# Reshaping a minibinder against a CinA family protein

The starting design is a 63-residue minibinder with no well-defined placement on its target, a bacterial CinA family protein. All structures and binding changes described here are computed predictions, not laboratory measurements.

Target sequence: MENTLGRLLIQKSLTIAVAESCTGGLIGHMITSVPGSSGYFMGGIISYSNQAKCGLLGVLPDTLRQYGAVSSKTAEEMAKGVREKFNTNIGVSVTGIAGPDGGSIEKPVGTVFMGIAADDKLLSLKYLFKGTREQVKQQAAEAAIENIRRYLNGDTFIPGI

Starting binder: QVWLVLSGRMNAEELFEFLKRFTGDEAEARRLLDDYAASLSPEDAERFRNEPLDGMIKIALRQ

Predicted starting complex, target first:
């Protein structure tokens, strides 16, 4: 999956950066496992704190206050922020609740938002992943990589909620 | 703790230039570069002066 994404990014001469929260750096780890990924993966920021989301990624304090760190708006702003910070064609973000704690009725454990920022797109996707903390993190990272691939091919995204 | 993650396609000079742009602060960029280089084995630190190392560059940012 990450090998296929890499070939596609090279073919299209596109670059990406990632902003990770609940995945803890797993997206960057999976991408950098591909030899030559430095040609299209510029880097990323890993942060759980609202201060870092604001200070480094440009997430608006009002967005965090009104919608929370796990929300469509925060995911969009994280993706836009990391794209700008690294000056890449595509910015990708993941924010969510991997568990085992931190869920609510409105946002249960496994709730994950992804942001994608590109030239003419700023969008977010919402998922409810099942399993342990590590399974939620793995599913979120895989879905992020696959959704970038689908974005580049003009395919529909992985169905969410 | 905040982590900056970069591809390993930069030697020391290139990483320094990136960190200057990223932080907007040459002294902070020098400190981050020096901290990263100190985390490497002596062999890798010597190689890093002139050539990119394989793998991910991971830099802890201070609040």
């Amino acid at each position: 999956m990450e090998n296929t994404l890499g070939r596609l990014l090279i073919q299209k001469s596109l670059t990406i950066a990632v902003a990770e929260s609940c995945t803890g750096g797993l997206i960057g780890h999976m991408i950098t496992s591909v030899p030559g990924s430095s040609g299209y993966f510029m880097g990323g920021i890993i942060s759980y704190s609202n201060q870092a989301k604001c200070g480094l990624l440009g997430v608006l304090p009002d967005t965090l206050r009104q919608y929370g760190a796990v929300s469509s708006k925060t995911a969009e702003e994280m993706a836009k922020g990391v794209r700008e910070k690294f000056n890449t064609n595509i910015g990708v973000s993941v924010t969510g609740i991997a568990g085992p704690d931190g869920g609510s009725i409105e946002k249960p454990v496994g709730t994950v938002f992804m942001g994608i920022a590109a030239d003419d797109k700023l969008l977010s996707l919402k998922y409810l992943f099942k399993g342990t903390r590590e399974q939620v993190k793995q599913q979120a990272a895989e879905a992020a990589i696959e959704n970038i691939r689908r974005y580049l091919n003009g395919d529909t995204f992985i169905p969410g909620i | 703790q905040v982590w900056l993650v970069l591809s390993g396609r930069m030697n020391a000079e290139e990483l320094f230039e990136f960190l200057k742009r990223f932080t907007g602060d040459e002294a902070e960029a020098r400190r981050l570069l020096d901290d990263y280089a100190a985390s490497l084995s002596p062999e890798d630190a010597e190689r890093f002066r002139n050539e990119p190392l394989d793998g991910m560059i991971k830099i802890a940012l201070r609040q």

Each round mutates the incumbent, the best binder so far.

## S7G and R9N

What happens when two loop residues shrink, with S7G and R9N? Computed binding goes up, and the variant becomes the incumbent. The binder now has a defined position, with G7 grazing target T32 and N9 resting against target S38. Glycine's flexibility or the loss of arginine's charge may help, but the two cannot be separated.

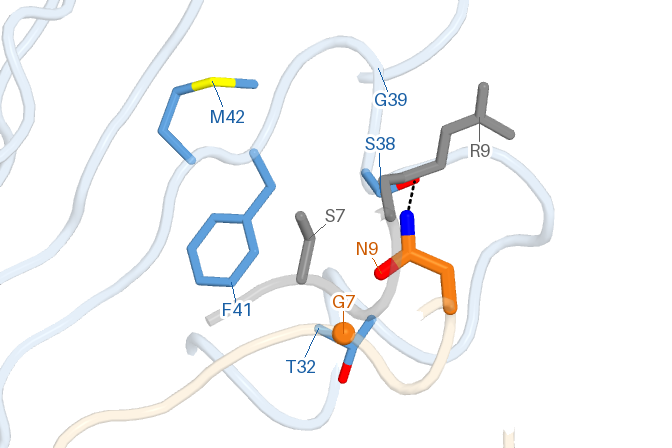
S7G and R9N near target T32, S38 and F41, with old side chains gray, new ones orange and target residues blue. The close-ups each come from a single predicted structure, whose polar contacts are dashed; the text goes by what most predictions agree on, which may be fewer bonds.

## W3Y

Does a smaller aromatic in the first strand, W3Y, matter? Computed binding is about the same, so the incumbent stays. Tyrosine loses tryptophan's contact with target Y48 but keeps both the packing and the backbone hydrogen bond with target I46. That bond joins main chains, which may explain why either ring serves.

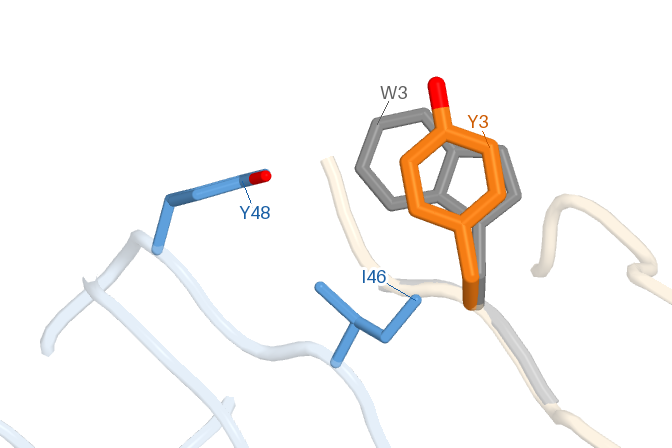
W3Y beside target I46 and Y48.

## G7E

How does a charge in the loop, G7E, fare? The variant is predicted to bind far more weakly and is dropped. Glycine only brushes target T32, yet with glutamate the binder has no reliable placement. The spot may accommodate a carboxylate poorly, or the loop may need a shape that glutamate disfavors.

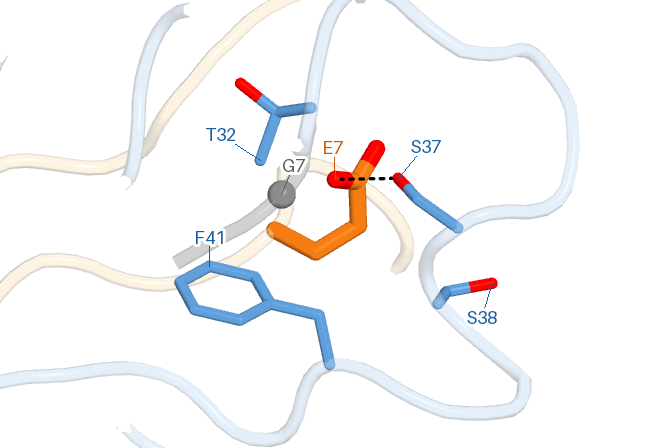
G7E near target T32, S37, S38 and F41.

## V5I and K58E

What comes of pairing V5I with the charge reversal K58E? Computed binding goes down, and the incumbent stands. Binder V5 lies against target F41, G44 and I46 and shares a backbone hydrogen bond with G44, while binder K58 skims I46. The variant's position is uncertain, so its contacts cannot show which mutation is responsible.

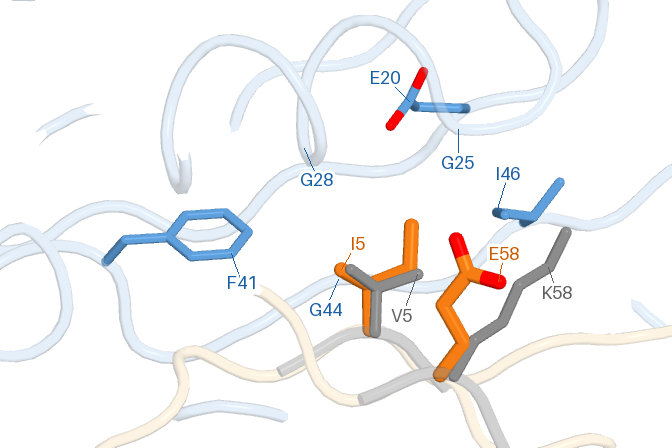
V5I and K58E with target G28, F41, G44 and I46.

## G7P

What if G7P makes the flexible loop residue rigid? Computed binding goes up sharply, giving a new incumbent. In place of glycine's glancing contact with target T32, the proline ring settles against target S38 and F41. Proline probably contributes both a compact nonpolar surface and a backbone held in a suitable bend.

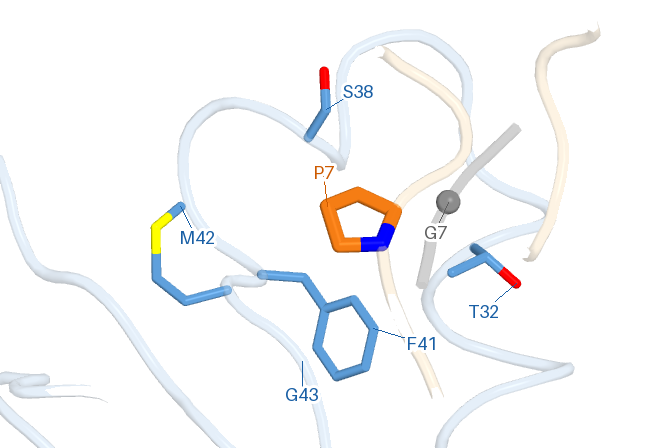
G7P among target T32, S38, F41 and M42.

## L4V and P7R

How does the binder respond to L4V with P7R? The pair is expected to reduce affinity greatly and is discarded. In the incumbent, L4 meets target F86 and P7 meets target S38 and F41; the variant cannot be placed dependably. Valine's shorter reach and the loss of proline's rigidity could each contribute.

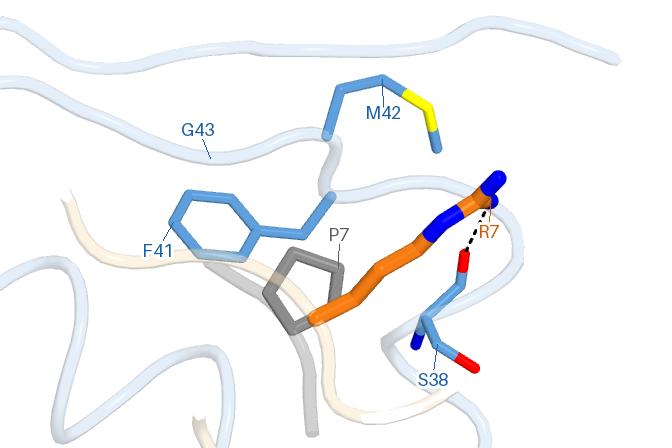
P7R near target S38, F41, M42 and G43.

## V5I and M56P

What does V5I do alongside M56P? This design is predicted to bind more tightly and takes over as incumbent. Isoleucine keeps valine's contacts and also reaches target G28, where the lack of a side chain presumably leaves room. Binder P56 keeps methionine's contact with target T32 but gives up G28, so the mutations may complement each other.

Elsewhere, binder L6 and F22 replace L4 against target F86, binder P7 trades target F41 for M42, and binder V2 leaves target A52.

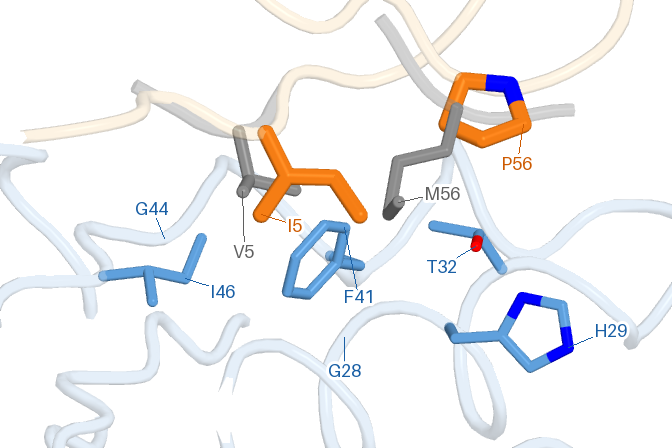
V5I and M56P with target G28, T32, F41, G44 and I46.

## L4Y and N9Y

What is the effect of two tyrosines, L4Y and N9Y? Computed binding goes down steeply, and neither is kept. Beforehand, binder L4 sits against target I45 and binder N9 against target S38; afterward, no clear arrangement emerges. Either ring might be too bulky for its site.

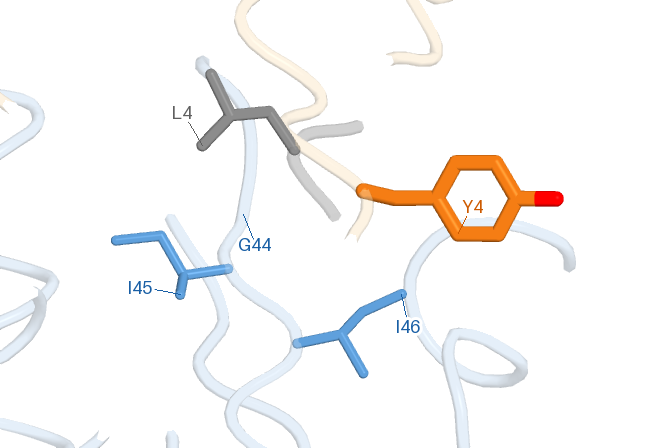
L4Y beside target G44, I45 and I46.

## I5L

Does moving a side-chain branch, I5L, make a difference? Predicted affinity is essentially unchanged, and isoleucine stays. Leucine retains target G28, F41 and G44, including the backbone hydrogen bond, but loses I46, while binder L4 regains target F86. The site seems to accept either shape of this hydrophobic side chain.

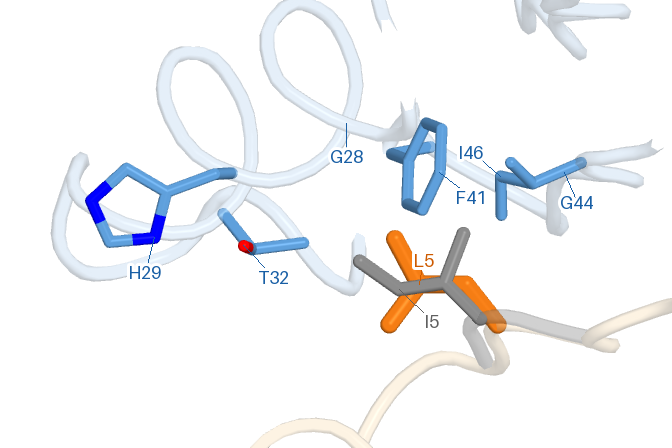
I5L among target G28, F41, G44 and I46.

## P7V and F22W

Where do P7V and F22W lead? The variant is predicted to bind much more weakly and is set aside. In the incumbent, P7 touches target S38 and M42, while F22, in the first helix, nestles against target I45, K85 and F86 and hydrogen-bonds to K85 through its backbone. The variant has no settled position, perhaps because the loop loosens, the larger ring crowds its neighbors, or both.

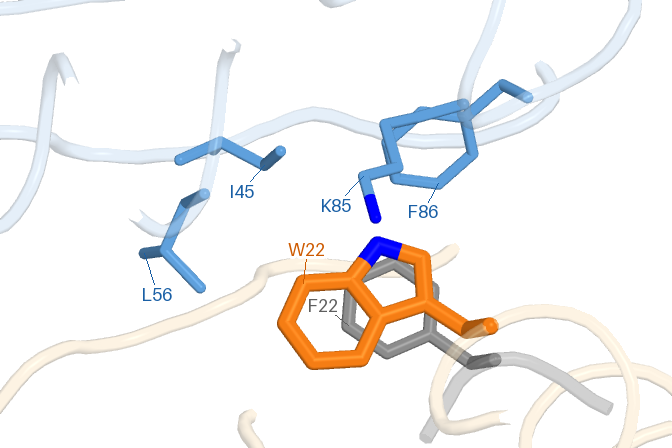
F22W near target I45, L56, K85 and F86.

## P7I

What about P7I on its own? It is expected to reduce affinity substantially, so proline remains. Isoleucine contacts target F41 instead of S38 and M42, the binder shifts, and its I5 loses its packing against target G28, F41 and G44. This suggests that nonpolar character is not enough here, and that proline's geometry helps seat the neighboring strand.

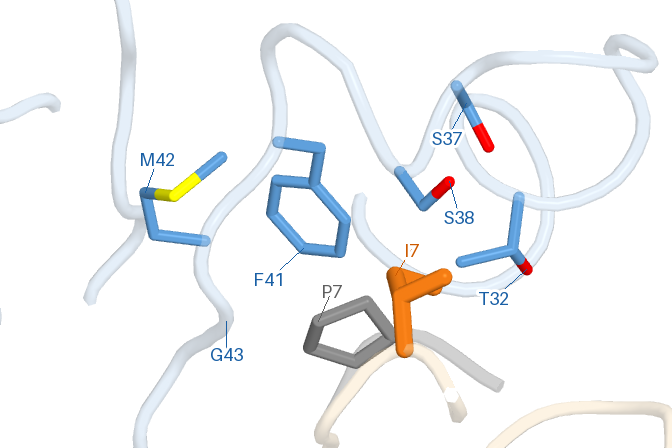
P7I among target T32, S38, F41 and M42.

## L6R and Q63L

How do L6R and the terminal mutation Q63L play out? Computed binding goes down markedly, leaving the incumbent in place. Binder R6 exchanges leucine's packing against target F86 for a hydrogen bond to the target M42 backbone. Binder L63 reaches target A52 and L56, whereas glutamine has no lasting contact.

Among other rearrangements, binder I5 loses target F41 and binder P7 moves from target M42 to F41. The new contacts may not repay disturbed packing and a charge near nonpolar surface.

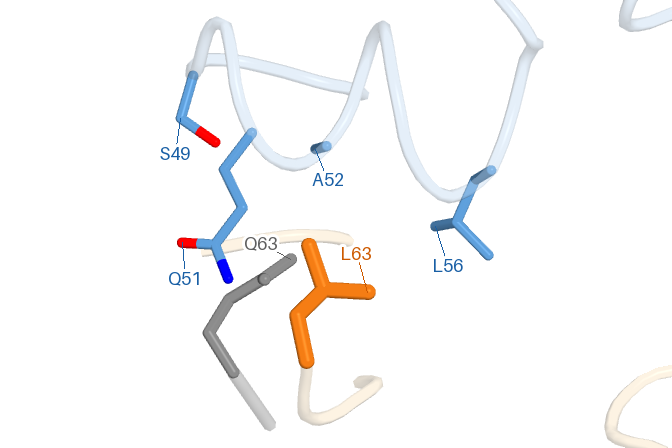
Q63L near target S49, Q51, A52 and L56.

## N9V and L32A

What follows from N9V with L32A? Together they are expected to enhance affinity, and both enter the incumbent. Binder V9 touches target S38 more lightly than asparagine does, and position 32, in the binder's second helix, has no persistent target contact either way. Binder V2 regains target A52, but the contacts do not clearly explain the gain.

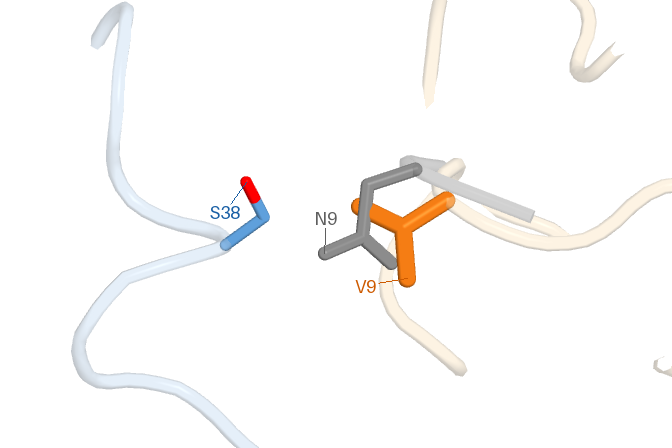
N9V beside target S38.

## L61E and Q63I

How do L61E and Q63I, near the binder's end, affect it? The design is predicted to bind more weakly and is not retained. Both positions lose a faint contact with target L56. Binder V2 also loses target A52 and L56, and binder W3 switches its packing from target I46 to L56. The end of the chain may help position the first strand.

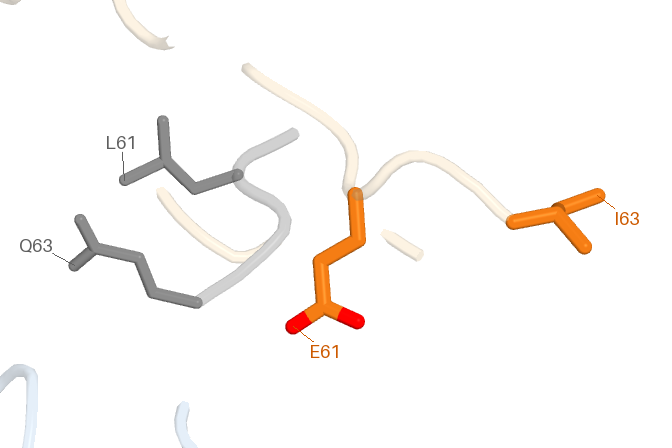
L61E and Q63I, with the old binder laid onto the new pose and no target residue close enough to draw.

## P7R and R49E

What does P7R bring when paired with R49E? Computed binding goes down a long way, and the incumbent holds. Binder R7 keeps proline's contacts with target S38 and M42, adds F41 and hydrogen-bonds to the S38 backbone. Binder position 49 forms no stable target contact before or after. These contacts do not account for the loss, which could reflect a looser loop or the charge reversal in the third helix.

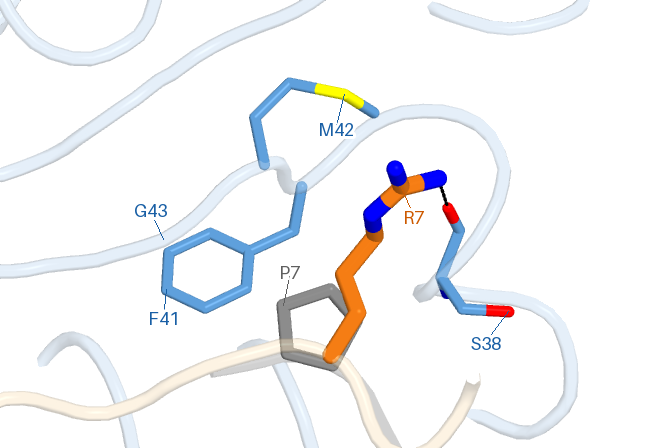
P7R with target S38, F41, M42 and G43.

## I5T and F18Y

What happens when I5T and F18Y each introduce a hydroxyl? The variant is predicted to bind far more weakly and is rejected. The incumbent's I5 spans target G28, T32, F41, G44 and I46, and its F18 leans on target F86. The variant has no trustworthy placement, possibly because burying a hydroxyl at either largely nonpolar site is costly.

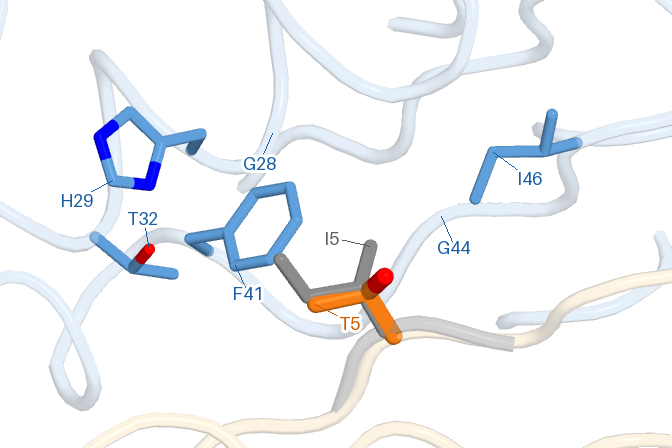
I5T near target G28, T32, F41, G44 and I46, with the variant laid onto the earlier design's pose.

## The resulting design

The best design overall is the incumbent from the N9V and L32A round. It differs from the start by V5I, S7P, R9V, L32A and M56P, has a confidently modelled interface and is predicted to bind far more tightly.

Final binder: QVWLILPGVMNAEELFEFLKRFTGDEAEARRALDDYAASLSPEDAERFRNEPLDGPIKIALRQ

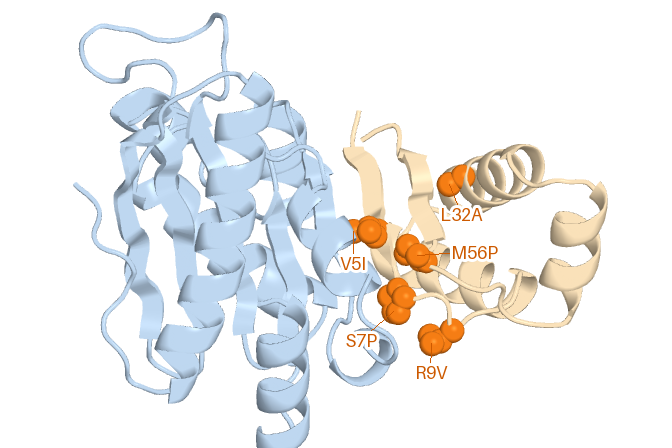
The whole final complex, with the target pale blue, the binder pale orange and side chains that differ from the start as orange spheres.

## What this target wants from a binder

The predictions favor a binder strand whose residues 3 and 5 form backbone hydrogen bonds with target I46 and G44, respectively. They favor nonpolar side chains along it: binder V2 against target A52 and L56, tryptophan or tyrosine at position 3, L4 against target I45, isoleucine or leucine at position 5 over target G28 and F41, and L6 against target F86.

The clearest preference is for proline at binder position 7, beside target S38 and M42. Binder F18 and F22 against target F86, and binder P56 against target T32, complete the interface, though none is tested alone.

The predictions disfavor glutamate or isoleucine at binder position 7. More tentatively, since the evidence comes from paired mutations, they disfavor arginine or valine there, added polarity at positions 5, 6, 18 and 61, and larger rings at 4 and 22. Extra contacts alone do not ensure better computed binding.